Designing a minibinder against SsrA-binding protein

The target is SsrA-binding protein from an Elusimicrobiota bacterium.

Target sequence: MEKKVVTQNKKVYHNFEIIETYEAGIVLKGSEVKSIREGKIDIKDAFCLVKKNELWLINAKIAPYEKSTHVKLPIDRDRKLLLHKKEINRIIGKMSQKGFVIKPTKVYFNERGFAKVEIALCKYKKLYDRKEEIKLRELERELHRIKKGLYR

Starting binder sequence: EVDLKTLAEYLNPLGLKKFEKKGDEVEIEFEYLGKKRTIKFNAKGKSDSQIAAKALNEIDKVVIEIIKKLEQ

Folding the sequences together gives this model.
């Protein structure tokens, strides 16, 4: 059995610095698993949130399975994520710090056929690079002034 | 189930100044890198989780735009 990636959120990799990633299970209905196997899941605008010491996947959109005519699940219902308690506690501890968000990066089936989501603890990417670049520009400008006055 | 208080706590470290829902109107005010922004949208028929998702995605767009302008 081989791992099969169903979808990725490429904008997370583009716009955010990924600090840590975790593999999580997803509490799904059987019809939702079938829809995911058909590639009918969108995590582009999804995020993860901690509530009551549990981690939740919010706004992940899973299309209805066509054969289920009796019960209709909301496409974007909240879905509980399954992680080890130590992992949840680590995420809670990190979220007390400023500037972190939690984004799903990909959905896949593992080698045993279980649906998994990779989630990322991340920061907006360019903020730190921007500050360092500004400091370097100021230093370079100052060094240029010094070079002009170098010989006395 | 995600409530708006939990979302506000999640967003506070990102510079949230105001997060209100009056009737069907949601208003969010935040400041990022010295830039103050206001986001308003209608929440009629939306669950708290749908409101949270809309709010975060609008904030992400604004923050990414602010960062891109600084790159120029």

Every structure and binding outcome here comes from computational prediction, not measurement.

1. The binder's Tyr32, on strand 2, grazes the target's Tyr124, while Asp48, on helix 2, has no steady partner. With both changed to Phe, would the complex be more or less stable? Less stable, the prediction says. Neither Phe keeps a target contact, the binder shifts, and its Val2 and Leu14 lose packing against the target's Ile58 and Gly99. The starting design remains the current lead.

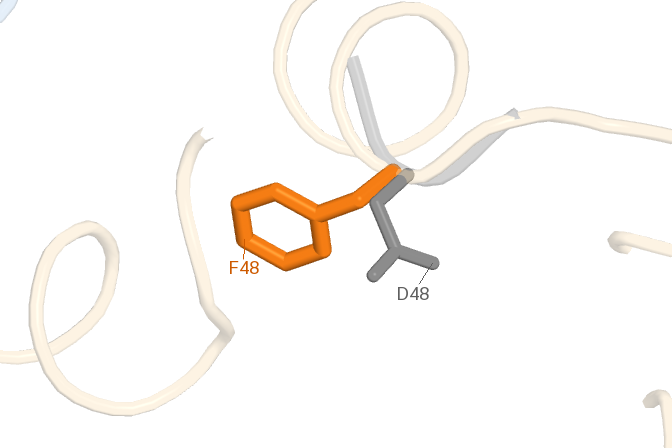
Asp48 to Phe, with no target residue near enough to draw; close-ups show the old side chain in gray, the new in orange and target residues in blue. Each close-up shows one of several predicted models, with close polar atoms joined by dashes; the discussion ignores those that don't recur across predictions.

2. On binder helix 2, Leu56 rests against the target's Phe47 and Val63 against its Tyr124. Do Leu56 to Ile and Val63 to Ala together favour or disfavour binding? They are predicted to favour it, and both are carried forward. Each keeps its partner, and the binder's Tyr32 now packs against Tyr124 too. The helix may sit closer with these side chains, though neither edit can be credited alone.

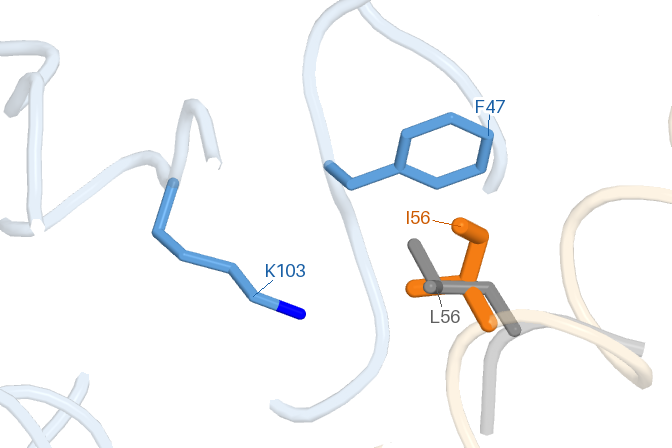
Leu56 to Ile, beside the target's Phe47 and Lys103.

3. The binder's Tyr32 leans on the target's Tyr124. Asp60, on helix 2, packs against and hydrogen-bonds to that tyrosine, and forms a salt bridge with the target's Lys103. What follows from Tyr32 to Phe with Asp60 to Ile? Predicted binding is severely impaired, with no reliable placement of the binder. Losing the carboxylate is the chemical suspect, but this pair cannot establish that.

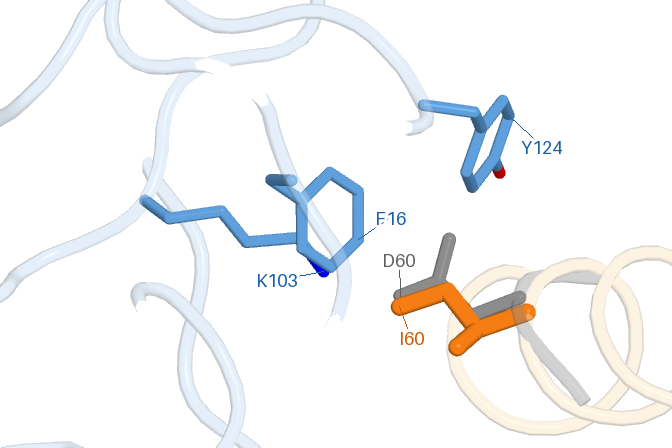
Asp60 to Ile, overlaid on the earlier pose with the target's Phe16, Lys103 and Tyr124.

4. Gln50, on binder helix 2, hydrogen-bonds to Asp76 in a target loop. Would Gln50 to Lys make the complex more or less stable? Much less stable in the model, even though Lys forms a salt bridge with Asp76. The contacts do not explain the loss, and they show that pairing opposite charges need not improve on a neutral hydrogen bond.

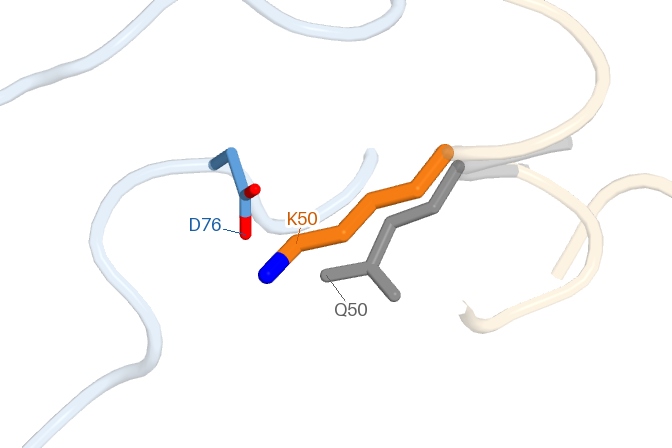
Gln50 to Lys, beside the target's Asp76.

5. Does Tyr32 to Phe alone, where the binder's ring meets the target's Tyr124, favour or disfavour binding? It is predicted to do neither, and the current lead stays. Phe keeps the packing, so the hydroxyl seems dispensable. This points toward the accompanying edits, at positions 48 and 60, as the trouble in candidates 1 and 3.

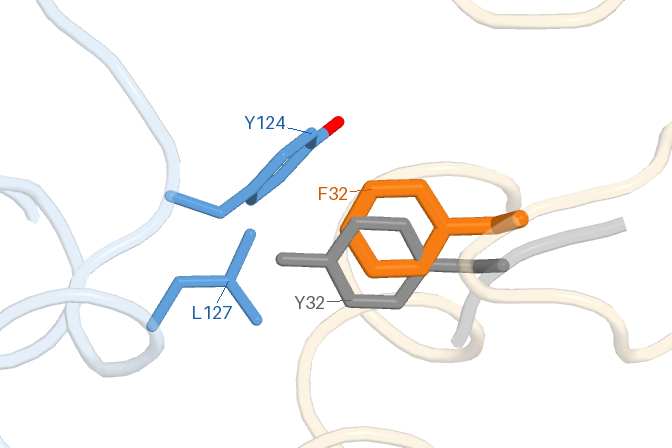
Tyr32 to Phe, with the target's Tyr124 and Leu127.

6. Thr6, on binder helix 1, touches the target's Leu49, and Ser49, on binder helix 2, hydrogen-bonds to the target's Asp78. How does binding fare with Thr6 to Ser and Ser49 to Glu? It is predicted to suffer badly, and no trustworthy pose emerges. Glu would put a negative charge beside Asp78, while Ser gives up a methyl group near the target's leucine. Either could contribute.

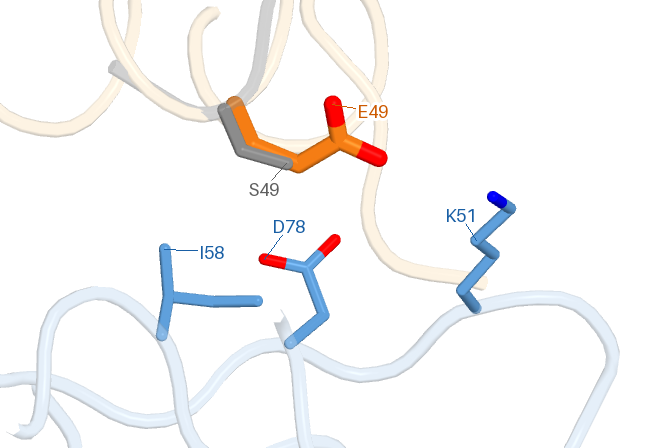
Ser49 to Glu, overlaid on the earlier pose with the target's Lys51, Ile58 and Asp78.

7. Suppose Asp60 to Ile is the only edit, at the binder's link to the target's Lys103 and Tyr124. Is the complex more or less stable? Far less stable by prediction, with no dependable pose. This edit is therefore enough to account for candidate 3. Ile can neither balance the lysine's charge nor accept the tyrosine's hydrogen bond, which probably leaves both poorly satisfied.

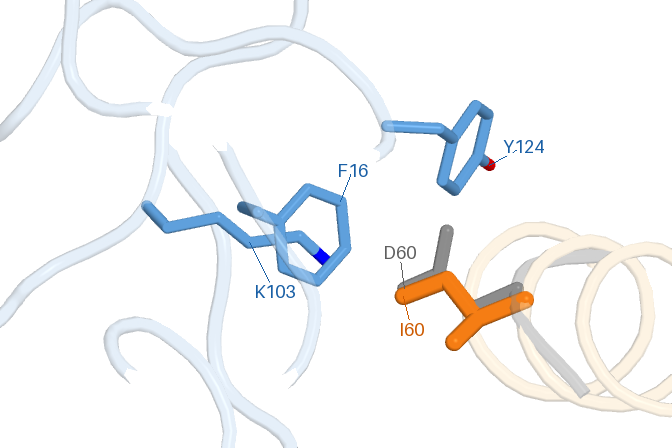
Asp60 to Ile, set on the earlier pose among the target's Phe16, Lys103 and Tyr124.

8. Leu14, on binder helix 1, lies against the target's Gly99 and Val101, and Ala63 against its Tyr124. Do Leu14 to Asn and Ala63 to Ile help or hinder? Predicted binding barely moves, and neither is kept. Asn touches Gly99 but loses Val101, Ile still meets Tyr124, and the binder's Asp3 gains a salt bridge to the target's Lys51. Both positions may be tolerant, or the effects may cancel.

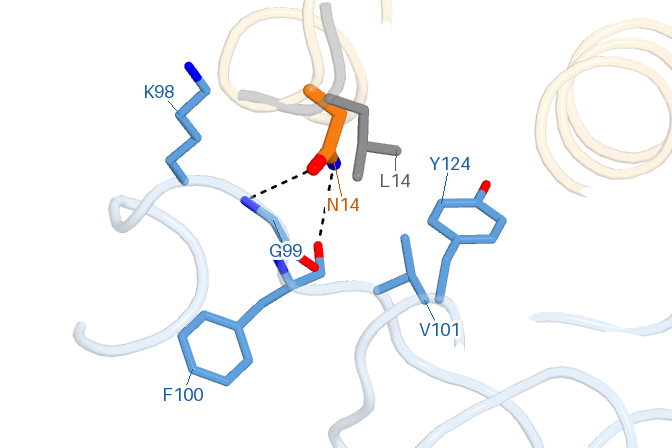
Leu14 to Asn, near the target's Lys98, Gly99, Val101 and Tyr124.

9. The binder's Tyr32 contacts the target's Tyr124, and Ile56 its Phe47. What is the outcome of Tyr32 to Phe with Ile56 to Ala? Improved predicted binding, and this becomes the current lead. Both contacts survive, and the binder's Ile67 reaches Tyr124, although its Tyr10 loses a hydrogen bond to the backbone of the target's Ile102. Since Phe32 alone was neutral, Ala56 is the likelier cause, perhaps because Phe47 leaves little room.

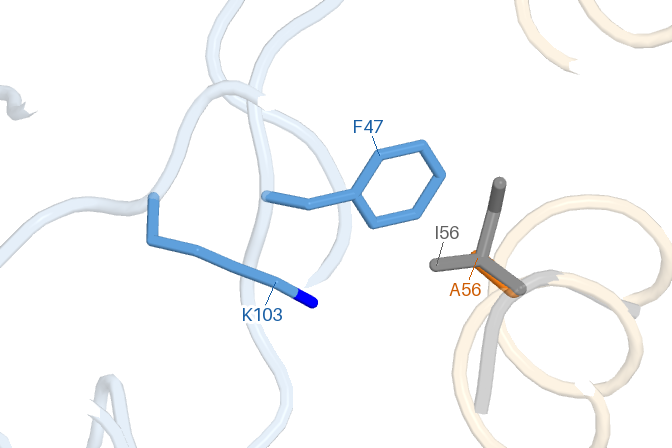
Ile56 to Ala, beside the target's Phe47 and Lys103.

10. Pro13, on binder helix 1, only brushes the target's Met95, Lys98 and Gly99. Would Pro13 to Ser leave the complex more or less stable? Much less stable, as computed. Ser holds no steady contact. Despite some new packing elsewhere, the binder's Tyr10 loses the target's Met95 and Val101, and Leu14 loses Gly99. Proline's constrained backbone probably helps position these neighbours.

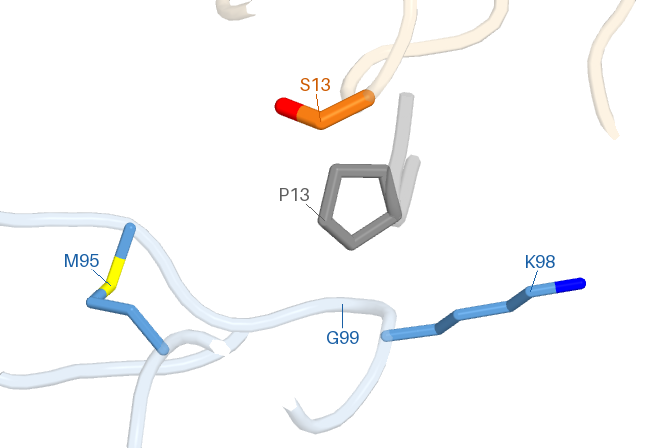
Pro13 to Ser, with the target's Met95, Lys98 and Gly99.

11. Neither Leu33, in a binder loop, nor Leu70, on helix 2, steadily touches the target. Do Leu33 to Val and Leu70 to Tyr favour or disfavour binding? The prediction is that they disfavour it. Val skims the target's Leu127 and Arg130, Tyr skims its Glu133 and Arg137, and the binder's Phe32 gains packing on Leu127. These additions do not explain the decline, and the edits are dropped.

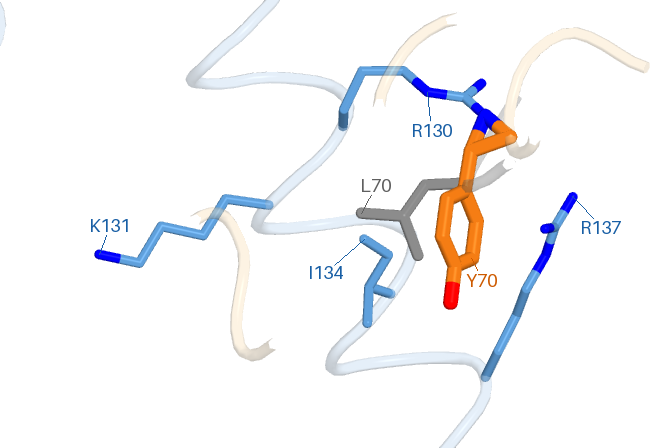
Leu70 to Tyr, near the target's Arg130, Lys131, Ile134 and Arg137.

12. In the current lead, now carrying Phe32 and Ala56, Asp60 still engages the target's Lys103 and Tyr124. What does Asp60 to Ile do in this setting? It again greatly impairs predicted binding and leaves the pose uncertain. The nearby changes evidently do not make up for the missing polar contacts.

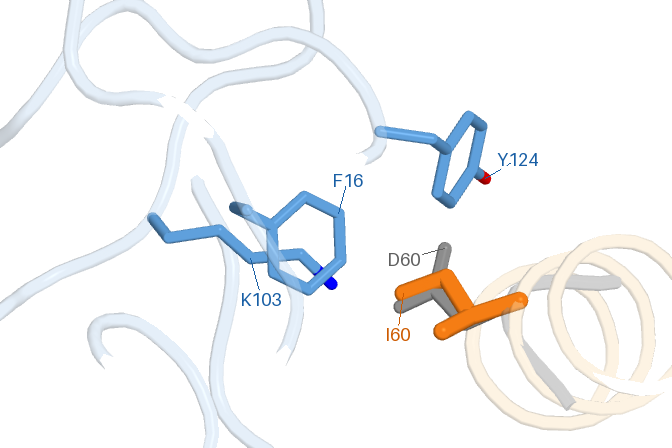
Asp60 to Ile, superimposed on the earlier pose with the target's Phe16, Lys103 and Tyr124.

13. The binder's Glu1 makes a backbone hydrogen bond to the target's Lys51, while Asp60 holds Lys103 and Tyr124. With Glu1 to Asp and Asp60 to Phe, is the complex more or less stable? Far less stable in the prediction, which finds no convincing arrangement. The first edit preserves charge, so the second is the likelier cause: a ring might pack against Tyr124, but cannot replace the salt bridge.

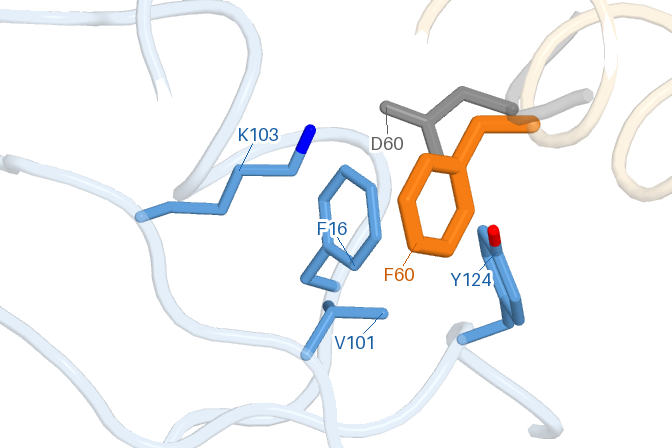
Asp60 to Phe, overlaid on the earlier pose with the target's Phe16, Val101, Lys103 and Tyr124.

14. Ala8, on binder helix 1, has no lasting contact with the target. Does Ala8 to Gln favour or disfavour binding? It favours predicted binding and joins the current lead. Gln makes no steady contact either, so the interface offers no explanation. An indirect effect on the binder's own helix is possible.

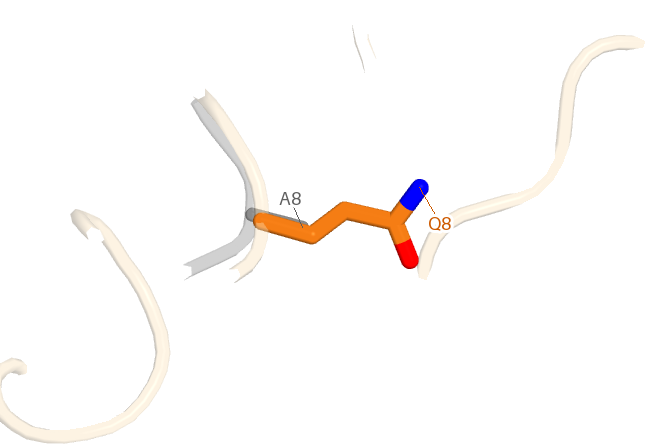
Ala8 to Gln, with no target residue close enough to show.

15. Ala53, on binder helix 2, sits against the target's Asn59. How does Ala53 to Asn affect binding? Predicted binding falls sharply, and the binder cannot be placed with confidence. A methyl group probably suits this close approach, where a larger, polar amide would need both space and well-aligned hydrogen-bond partners.

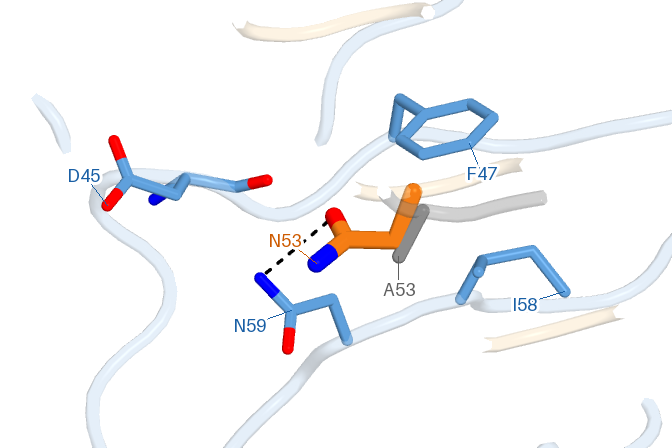
Ala53 to Asn, among the target's Asp45, Phe47, Ile58 and Asn59.

16. Tyr10, on binder helix 1, covers the target's Phe47, Leu49, Met95 and Val101, and Asp60 pairs with its Lys103 and Tyr124. Would Tyr10 to Val with Asp60 to Tyr make the complex more or less stable? Much less stable, the model suggests, with no credible pose. Val is probably too short to span the hydrophobic patch, and Tyr lacks Asp's charge, but their effects cannot be separated.

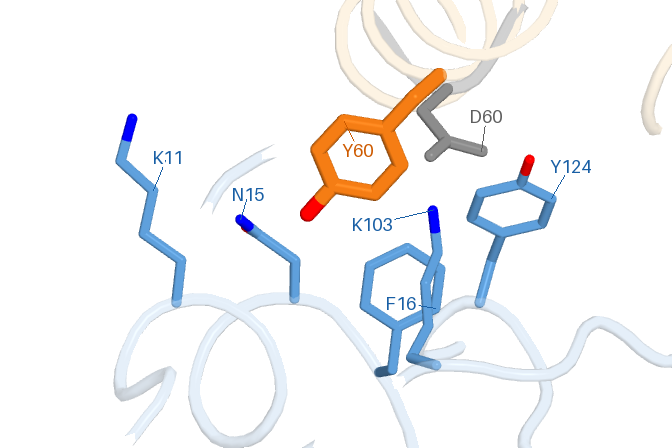
Asp60 to Tyr, overlaid on the earlier pose with the target's Asn15, Phe16, Lys103 and Tyr124.

17. Does Tyr10 to Trp, on that same target patch of Phe47, Leu49, Met95 and Val101, favour or disfavour binding? It is predicted to disfavour it strongly. Trp retains only Leu49 and the binder shifts, losing packing as far apart as its Val2 and Glu71. The patch seems to need a particular shape, which the larger ring matches poorly.

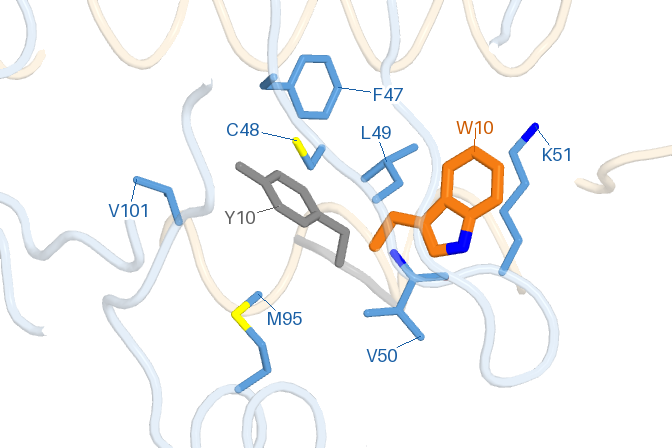
Tyr10 to Trp, with the target's Phe47, Leu49, Met95 and Val101.

18. The binder's Glu1 has a backbone hydrogen bond to the target's Lys51 but lies near the like-charged Asp78, and Ala52, on helix 2, just reaches the target's Phe47. What comes of Glu1 to Lys with Ala52 to Leu? Impaired predicted binding, so the current lead stands. Leu packs against Phe47, but Lys merely grazes Lys51, and the binder's Val2 loses its hold on the target's Ile58 and Asp78. Either edit could have unseated the N-terminus.

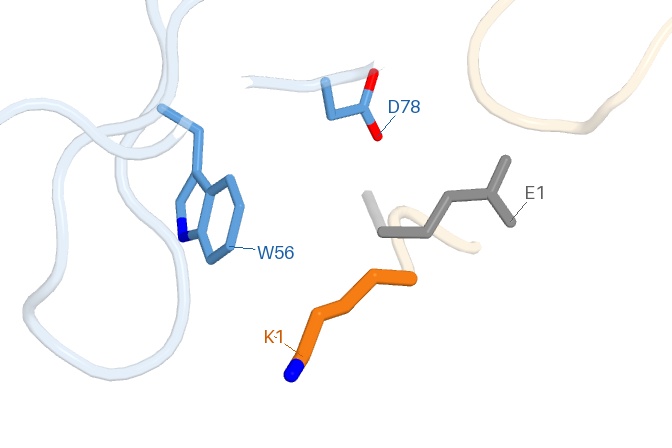
Glu1 to Lys, near the target's Trp56 and Asp78.

The best design overall is candidate 14, which differs from the start by Ala8 to Gln, Tyr32 to Phe, Leu56 to Ala and Val63 to Ala. Its predicted binding is far better than the starting design's, and its interface is modelled with confidence.

Final binder sequence: EVDLKTLQEYLNPLGLKKFEKKGDEVEIEFEFLGKKRTIKFNAKGKSDSQIAAKAANEIDKVAIEIIKKLEQ

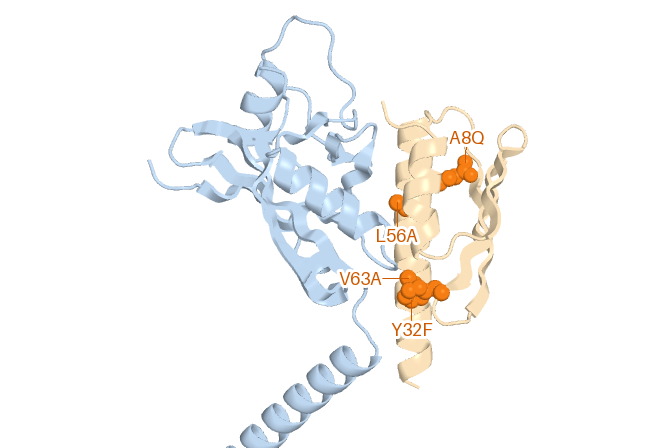
The final complex, with the target in pale blue, the binder in pale orange and the changed side chains as orange spheres.

What does this target want from a binder? The predictions favour Asp at binder position 60, facing the target's Lys103 and Tyr124; every candidate replacing it with Ile, Phe or Tyr loses its pose. They favour Tyr10 across the hydrophobic patch of Phe47, Leu49, Met95 and Val101, with Pro13 apparently positioning it and Val2 holding the target's Ile58 and Asp78.

Along binder helix 2, the preference is for Ala53 against the target's Asn59 and probably Ala56 against Phe47, with neutral hydrogen bonders, Ser49 and Gln50, facing the target's Asp78 and Asp76. Beside the target's Tyr124, either Tyr or Phe serves at binder position 32, and Ala fits at 63 without being clearly required. Gln8 helps for reasons the contacts do not reveal.

The predictions argue against enlarging binder positions 10 or 53, removing Pro13, placing Lys at 50 and, less certainly, placing Glu at 49. Here an extra contact seems worth little if it disturbs those already in place.